# Mutational analysis of a minibinder against a Dothideomycetes HAD-like protein

Target, a HAD-like protein from Dothideomycetes: MEPPPVKACLFDMDGLLLNTEDLITVCINIILRKYGKQDLPWSLKARIQGRSAEASDEILQDWAQMHIDKDEYKRQQKALHDRIFPTSEPLPGVVELLRRLDSTSGVSLALATSSTQAIFKTKTAGCRSLFDCFPHDCQVLGDDPRVEHHKPAPDIYLQALACVNDRRETVDGQDSVTAAECLVLEDSIQGVDAGKRAGMQVLWVPHRGLLHELLQGDIANDDEATLGWIRMLTSLEHFPYALYGLSN

Starting minibinder, 72 residues: MRILPFLYMVTKDGTELEVALAKDDKTGEYGIYLKVTKGDEEKVKLEAKAKTFKEAFKAFLKLVLEIIDKYE

A model of the two together, with the target as the first chain:
């Protein structure tokens, strides 16, 4: 059965809009090397990307055994984040995609990121205007108290849909959008799973390193129940507007 | 036949490439298909078969990575 045309696009940020998944890895590797540890392998990266900072840090510290105080780790990360995250850049095709969707009548745009307000400000410092197409009331950040459970739970995408519908009803004079009419754009397995659990269409744009890991590894997330219902792109440069009813 | 994950991309010369993982509901077997469209010409080729989803998904990823390496 063919899904309905898309009326709302719900965007992850890290590794989807911005190259910040790569920058996150750079920051982690600097600390790992400082404590005599090997660089972060994709086998672990695949498990932590898309999660909250707290969940990711727990997984990383259990794996790395750096024996560093939790608060000291956060201080060292913050120092690196403040210097490195502002160097972020849009990923290929993102600027044109957002421009075209923003000019498409009847399509709502929302942001759903595990980044907190403070970290979002740092990650976007060099490209703030890219985010002008996302209404402020349709930006769901990682510290939003309305999000109870983080990815892979569907909560962040369900909250983004609620924000879209509140705005459509109260500001735009438009009909509400169903979950099936939403397109989630994601790079991570956790985020893809969150979108599918929310009952939404999902477009997966994985990092090449993740693809290599899935080919070589034995990750439980690659079974038919999780991965068999995805559509994948190598890059947002190839976004298939007609497939989703978004042709202009 | 049930269509599972697929890849779509366009090469620099405008050739459209689609890689699809499809399950034959009658046999339960999986096929990995490459569709190439250039202008008005379209060609579809079965590139691999697999009996389990895990094998099929790995064959799909292998073809996707080969295409990325070749055309990007």
């Amino acid at each position: 059965m063919e899904p309905p045309p898309v009326k709302a696009c719900l965007f992850d940020m890290d590794g989807l809009l911005l190259n910040t998944e790569d920058l996150i890895t750079v920051c982690i590797n600097i600390i790992l090397r400082k404590y005599g540890k090997q660089d972060l392998p994709w086998s672990l990266k695949a498990r932590i990307q898309g999660r909250s900072a707290e969940a990711s840090d727990e997984i990383l510290q259990d794996w790395a055994q750096m024996h560093i105080d939790k608060d000291e780790y956060k201080r060292q990360q913050k120092a690196l984040h403040d210097r490195i995250f502002p160097t972020s850049e849009p990923l290929p095709g993102v600027v044109e995609l957002l421009r075209r969707l923003d000019s498409t009548s009847g399509v709502s745009l929302a942001l759903a990121t595990s980044s907190t307000q403070a970290i979002f400000k740092t990650k976007t410092a060099g490209c703030r205007s890219l985010f002008d197409c996302f209404p402020h009331d349709c930006q769901v950040l990682g510290d939003d108290p309305r999000v109870e459970h983080h990815k892979p739970a569907p909560d962040i995408y369900l909250q983004a849909l609620a924000c879209v519908n509140d705005r459509r009803e109260t500001v735009d004079g438009q009909d509400s959008v169903t979950a099936a009419e939403c397109l989630v754009l994601e790079d991570s397995i956790q985020g893809v799973d969150a979108g599918k659990r929310a009952g939404m269409q999902v477009l997966w744009v994985p990092h090449r390193g993740l693809l290599h890991e899935l080919l070589q590894g034995d990750i439980a997330n690659d079974d038919e129940a999780t991965l068999g219902w995805i559509r994948m792109l190598t890059s947002l440069e190839h976004f298939p507007y007609a497939l989703y009813g978004l042709s202009n | 036949m049930r269509i599972l994950p697929f890849l779509y991309m366009v090469t620099k010369d405008g050739t459209e490439l689609e890689v699809a993982l499809a399950k034959d509901d009658k046999t339960g077997e999986y096929g990995i298909y490459l569709k190439v469209t250039k202008g008005d010409e379209e060609k579809v080729k079965l590139e691999a078969k697999a009996k389990t989803f895990k094998e099929a998904f790995k064959a799909f990823l292998k073809l996707v990575l080969e295409i990325i390496d070749k055309y990007e």

The site combines a target strand (Ile230 to Leu233), a largely hydrophobic helical patch (Leu211, His212, Leu214, Leu215) and an acidic stretch from Asp218 to Glu224. The binder's first strand pairs with the target strand, while its helix lies across the patch and reaches the acidic stretch. Throughout, residues numbered up to 72 belong to the binder and those above 200 to the target.

All structures and binding outcomes are computed, and none has been tested experimentally. Each variant is made from the running best, initially the starting design, and compared with it.

## 1. Arg2→Trp + Lys54→Leu + Leu61→Met

On this prediction, Arg2→Trp + Lys54→Leu + Leu61→Met would make binding much weaker. Trp2 does not keep the arginine's contact with Trp229, and Leu54 trades a salt bridge to Asp218 for packing against Ile219. Met61 keeps Leu214 but shifts from Leu215 to Leu211 and Met232, while Lys58 loses its hydrogen bonds to the backbone of Leu215 and Gly217. Loss of the helix's polar anchors may contribute, although no mutation is isolated. The starting design is retained.

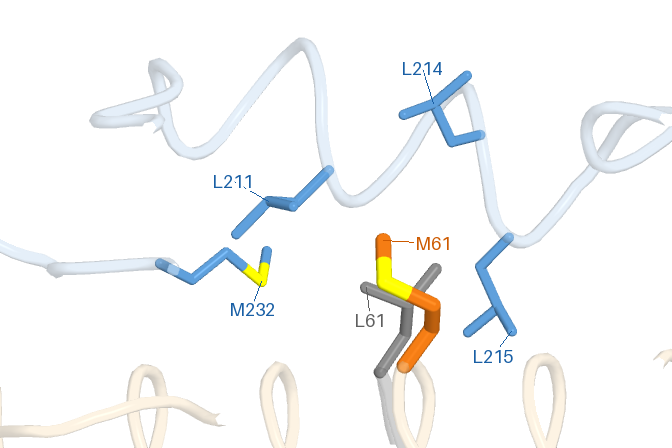
Leu61→Met with target Leu211, Leu214, Leu215 and Met232, showing the old side chain in gray, the new one in orange and target residues in blue. These views use one predicted model apiece and draw its polar contacts as dashes; a bond that most other predictions lack is treated as absent in the text.

## 2. Leu7→Phe + Val10→Pro

The Leu7→Phe + Val10→Pro variant is predicted to bind the target better. On the first strand, Phe7 keeps Met232 and Thr234 but not Leu233, and Pro10 rests against His238 in place of valine's backbone hydrogen bond. Phe6 gains a backbone hydrogen bond with Ile230, suggesting better strand pairing. Both mutations are carried forward.

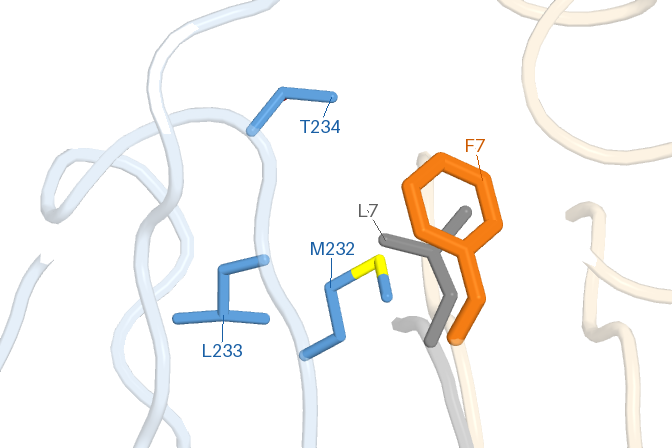
Leu7→Phe with target Met232, Leu233 and Thr234.

## 3. Phe53→Asn + Ile68→His

As a result of Phe53→Asn + Ile68→His, predicted affinity falls. On the helix, Asn53 hydrogen-bonds to the Asp222 backbone and touches Glu224 and Leu227, while His68 keeps isoleucine's partners, Arg208 and Thr234. Elsewhere, the Phe6–Ile230 backbone bond, the Tyr8–His238 contact and a Lys54–Asp222 salt bridge disappear. Either mutation could be responsible, and neither is kept.

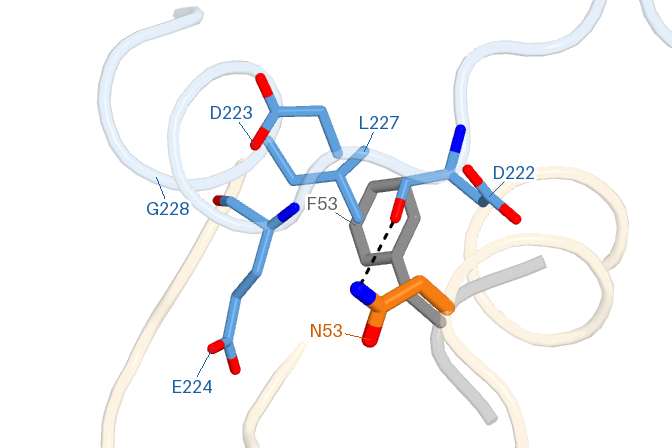
Phe53→Asn with target Asp222, Asp223, Glu224 and Leu227.

## 4. Pro5→Ile

The Pro5→Ile variant, built from the running best, is predicted to be the stronger binder. Pro5 only grazes the target, whereas Ile5 packs against Leu227 and Ile230, and neighbouring Leu4 gains backbone hydrogen bonds with Trp229 and Ile230. Proline lacks an amide hydrogen and fits poorly in strands, so β-branched isoleucine probably improves backbone geometry as well as hydrophobic contact. The mutation is carried forward.

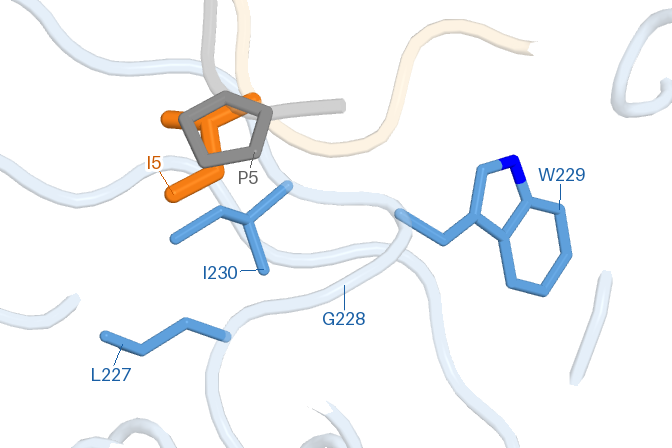
Pro5→Ile with target Leu227, Gly228, Trp229 and Ile230.

## 5. Phe53→Ile + Asp69→Leu

Computed affinity following Phe53→Ile + Asp69→Leu turns out essentially unchanged. Position 53 moves from Asp223 and Glu224 to Asp222 and Leu227, and Leu69 gives up the salt bridge to Arg208. New contacts, including an Arg2–Glu224 salt bridge, may offset the losses. The running best stands.

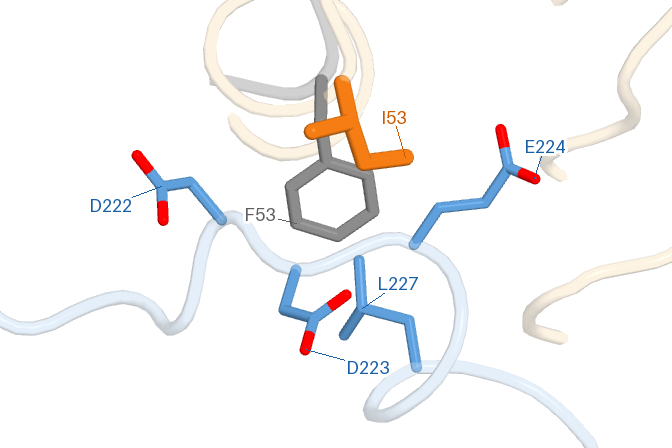
Phe53→Ile with target Asp222, Asp223, Glu224 and Leu227.

## 6. Lys62→Arg

In the model, the Lys62→Arg variant engages the target about as strongly as the running best does. Arg62 lies against Leu215, which lysine only brushed, and Lys58 also gains contact there. The charge is conserved, and the extra packing appears to add little. The mutation is not adopted.

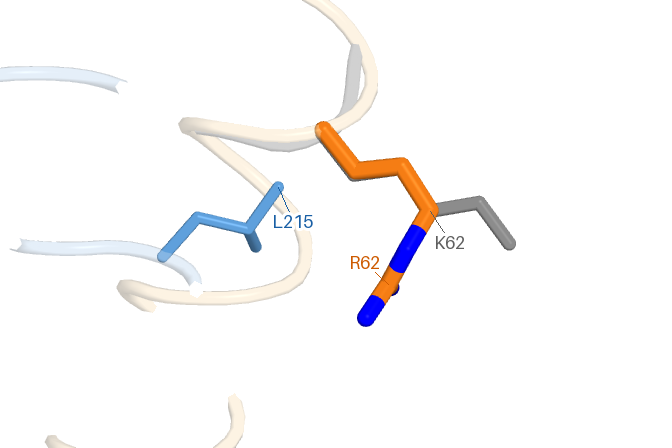
Lys62→Arg with target Leu215.

## 7. Tyr8→Lys + Phe57→Gln + Ile68→Leu

On this prediction, Tyr8→Lys + Phe57→Gln + Ile68→Leu would make binding much weaker. Lys8 loses tyrosine's backbone pairing with Met232 and most of its packing. Phe57 had covered Trp204, Leu214 and Leu227, but Gln57 merely skims Asn221. Leu4 also loses its backbone bonds to Trp229 and Ile230. Since Leu68 preserves the contacts at its position, the aromatic-to-polar changes are the likelier causes. The variant is discarded.

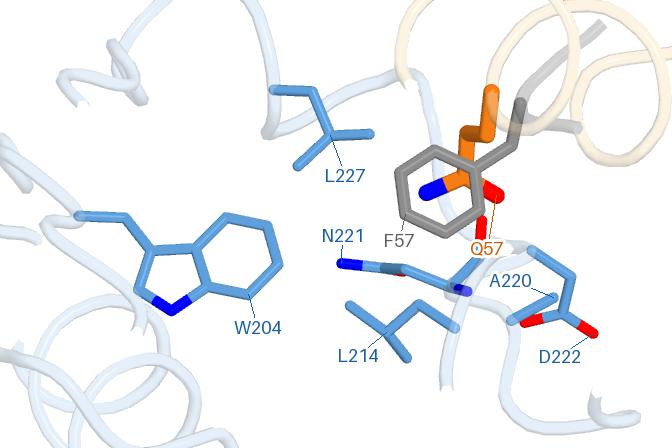
Phe57→Gln with target Trp204, Leu214, Asn221 and Leu227.

## 8. Glu29→Ile

The Glu29→Ile variant is expected to bind the target about as well as the running best. Neither side chain at this third-strand position makes lasting contact with the target, which plausibly explains the indifference. Glu29 stays.

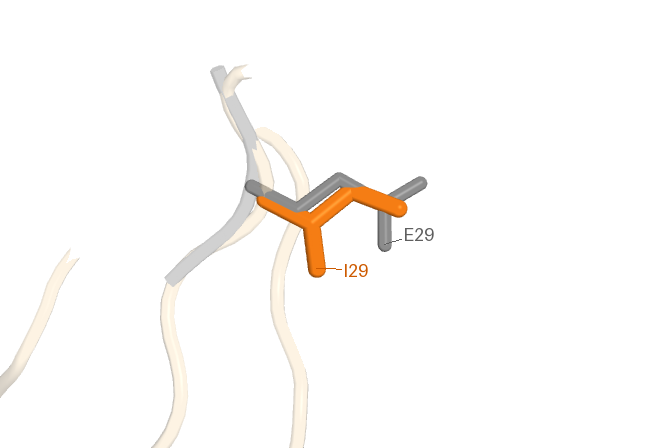
Glu29→Ile, with no target residue near enough to be drawn.

## 9. Ile68→Ala

As a result of Ile68→Ala, predicted affinity is neither gained nor lost. Alanine scarcely reaches Arg208 and Thr234, against which isoleucine packed, while Glu72 gains a hydrogen bond to Thr234. Bulk at this end of the helix seems dispensable. The running best is unchanged.

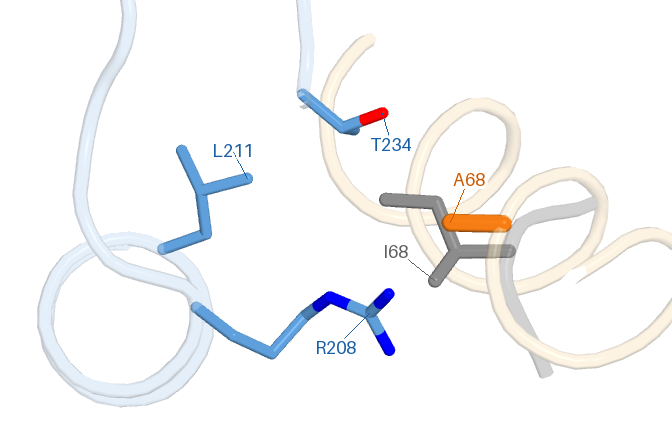
Ile68→Ala with target Arg208, Leu211 and Thr234.

## 10. Phe6→Thr + Phe53→Leu + Leu61→Val

Built from the running best, the Phe6→Thr + Phe53→Leu + Leu61→Val variant is the stronger binder in the model. Thr6, well suited to a strand, gives up contact with Arg231 but keeps the backbone bonds to Ile230 and Met232. Leu53 retains Asp223 and exchanges Glu224 for Asp222 and Leu227. Val61 adds Leu211 to its predecessor's Leu214 and Leu215.

Arg2 also bridges to Glu224 and Ile5 moves from Leu227 to Trp204, although Leu4 loses its backbone bonds to Trp229 and Ile230. The smaller side chains may let the binder seat better, but their contributions cannot be separated. All three are carried forward.

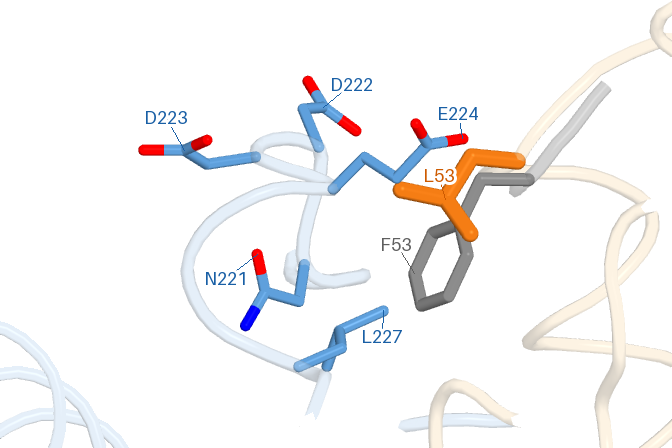
Phe53→Leu with target Asp222, Asp223, Glu224 and Leu227.

## 11. Phe7→Gln + Phe57→Pro + Glu72→Val

Predicted affinity following Phe7→Gln + Phe57→Pro + Glu72→Val turns out far lower. The binder cannot be placed reliably, so its new contacts are unknown. Phe7 had packed along Met232 to Thr234 and Phe57 against Trp204 and Leu214, whereas Glu72 hardly met the target. Removing both rings and putting proline in the helix are plausible causes. None of the mutations is kept.

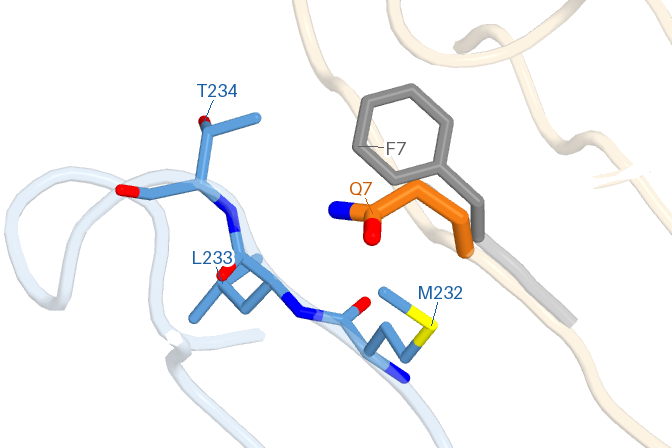
Phe7→Gln with target Met232, Leu233 and Thr234.

## 12. Lys58→Tyr + Val61→Gln

The Lys58→Tyr + Val61→Gln variant is predicted to engage the target less strongly than the running best does. Tyr58 replaces a hydrogen bond to the Gly217 backbone with packing against Leu215. Gln61 touches His212 and Leu214 and bonds to the latter's backbone, but leaves Leu211 and Leu215. Phe57 also loses Trp204. A polar amide may be costly to bury among these leucines. The variant is set aside.

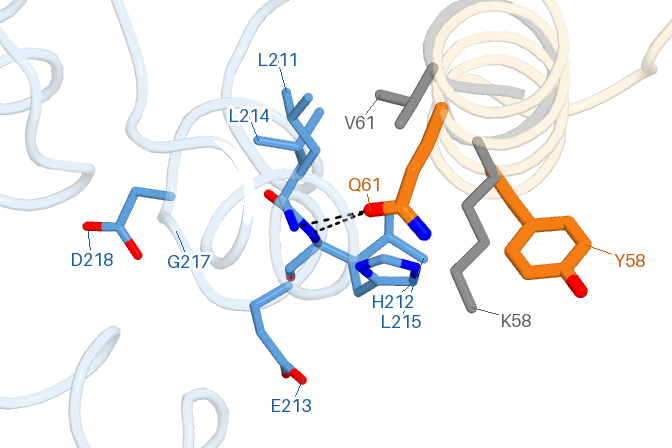
Lys58→Tyr + Val61→Gln with target Leu211, His212, Leu214, Leu215 and Gly217.

## 13. Phe57→Ala + Leu65→Ser

On this prediction, Phe57→Ala + Leu65→Ser would make binding weaker. Ala57 meets Ile219 instead of Trp204 and Leu214, and Ser65 retains little of leucine's packing against Leu211, His212 and Leu215. Both mutations strip nonpolar surface from the helix's binding face, so either or both may account for the decline. Neither is retained.

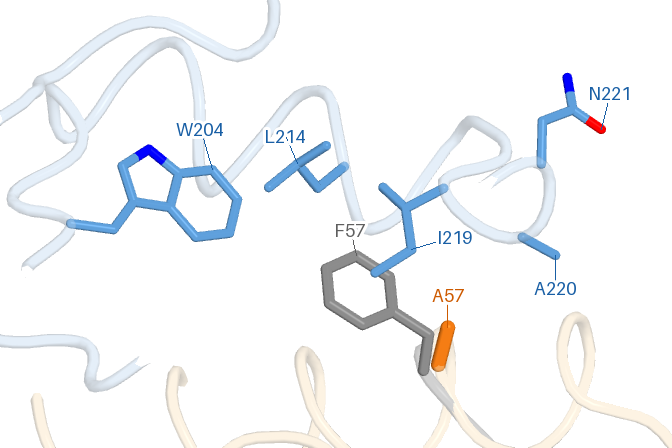
Phe57→Ala with target Trp204, Leu214 and Ile219.

## 14. Leu53→Glu

The Leu53→Glu variant is computed to bind the target about as well as the running best. Packing against Asp222, Asp223 and Leu227 gives way to glancing contact with Glu224 and Leu227. Tolerance of a negative charge beside this acidic stretch suggests that the side chain can turn toward solvent. Leu53 stays.

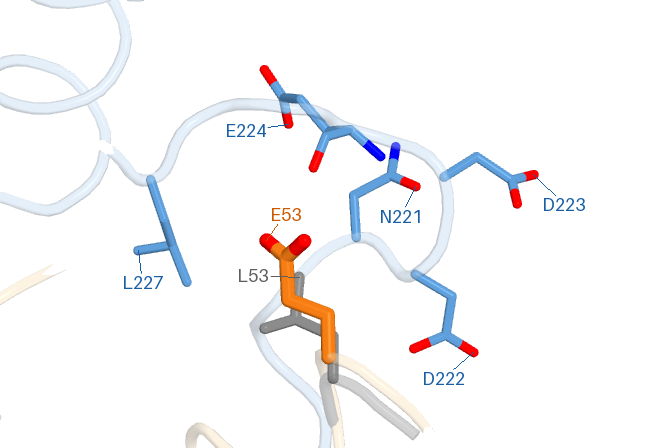
Leu53→Glu with target Asp222, Asp223, Glu224 and Leu227.

## 15. Phe7→Glu

As a result of Phe7→Glu, much of the predicted affinity is lost. Glu7 keeps Met232 but leaves Leu233 and Thr234, and both the Ile5–Trp204 contact and the Thr6–Ile230 backbone bond disappear. This single mutation shows the importance of position 7, where a carboxylate probably suits the nonpolar surface poorly and loosens the adjoining strand. Phe7 is retained.

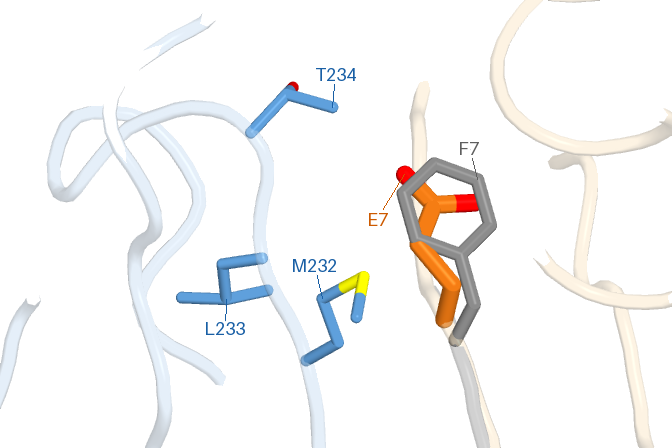
Phe7→Glu with target Met232, Leu233 and Thr234.

## 16. Lys58→Tyr

The Lys58→Tyr variant, built from the running best, is predicted to be neither stronger nor weaker. As in variant 12, Tyr58 trades the Gly217 hydrogen bond for Leu215 packing, and Phe7 loses Leu233. Because these changes are tolerated alone, the earlier decline points to Val61→Gln. The running best stands.

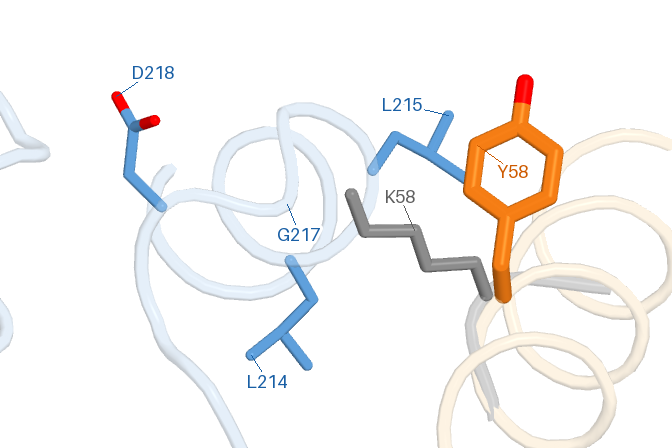
Lys58→Tyr with target Leu214, Leu215, Gly217 and Asp218.

## 17. Pro10→Val + Ile68→Ala

Modelled affinity following Pro10→Val + Ile68→Ala turns out about the same. Val10 restores the backbone hydrogen bond to His238, Ala68 largely withdraws from Thr234, and Tyr8 gains Arg231, Pro240 and Leu243. Since Ile68→Ala was neutral alone, Pro10 appears dispensable. This hints that Leu7→Phe drove the gain in variant 2, although the backgrounds differ. Neither mutation is adopted.

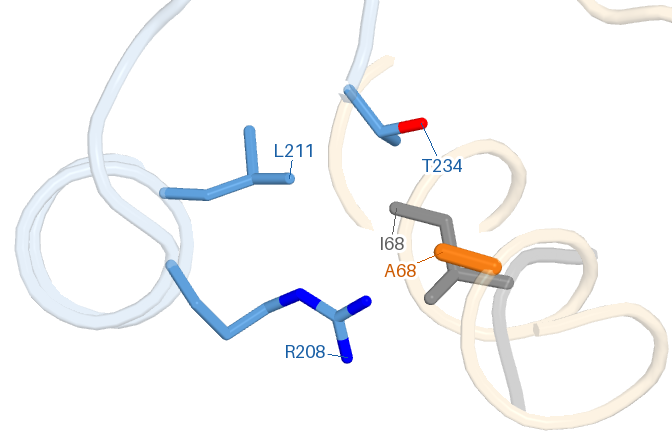
Ile68→Ala with target Arg208, Leu211 and Thr234.

## Final design

The best design overall is variant 10, predicted to bind far better than the start, with a confidently modelled interface. It carries Pro5→Ile + Phe6→Thr + Leu7→Phe + Val10→Pro + Phe53→Leu + Leu61→Val.

Final sequence: MRILITFYMPTKDGTELEVALAKDDKTGEYGIYLKVTKGDEEKVKLEAKAKTLKEAFKAFVKLVLEIIDKYE

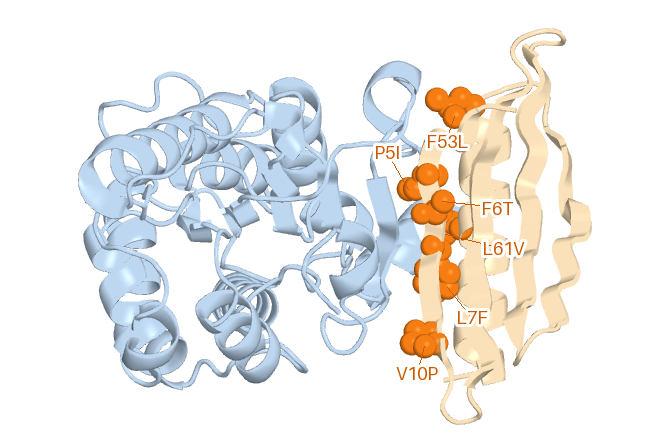
The final complex, with the target in pale blue, the binder in pale orange and side chains that differ from the start as orange spheres.

## What the target wants from a binder

The predictions favor a binder strand that pairs with target Gly228, Ile230 and Met232 through the backbone of positions 4, 6 and 8. Position 5 does better with hydrophobic, strand-forming isoleucine than with proline, and position 7 favors a large nonpolar side chain such as phenylalanine over Met232 to Thr234. Threonine suffices at 6, and Tyr8 seems worth keeping.

On the helix, they favor a hydrophobic face against target Trp204, Leu211, Leu214 and Leu215: an aromatic at 57, a compact aliphatic residue at 61 and leucine at 65. The evidence for 8, 57 and 65 comes only from combined mutations. Around this core, binder Arg2, Lys23 and Lys54 complement target Glu224 and Asp218. Positions 29, 53, 58, 62 and 68 each accept a single substitution with little predicted effect.

The predictions argue against a negative charge at 7, a polar residue at 61, and combinations that put small, polar or helix-breaking residues in place of the hydrophobic anchors.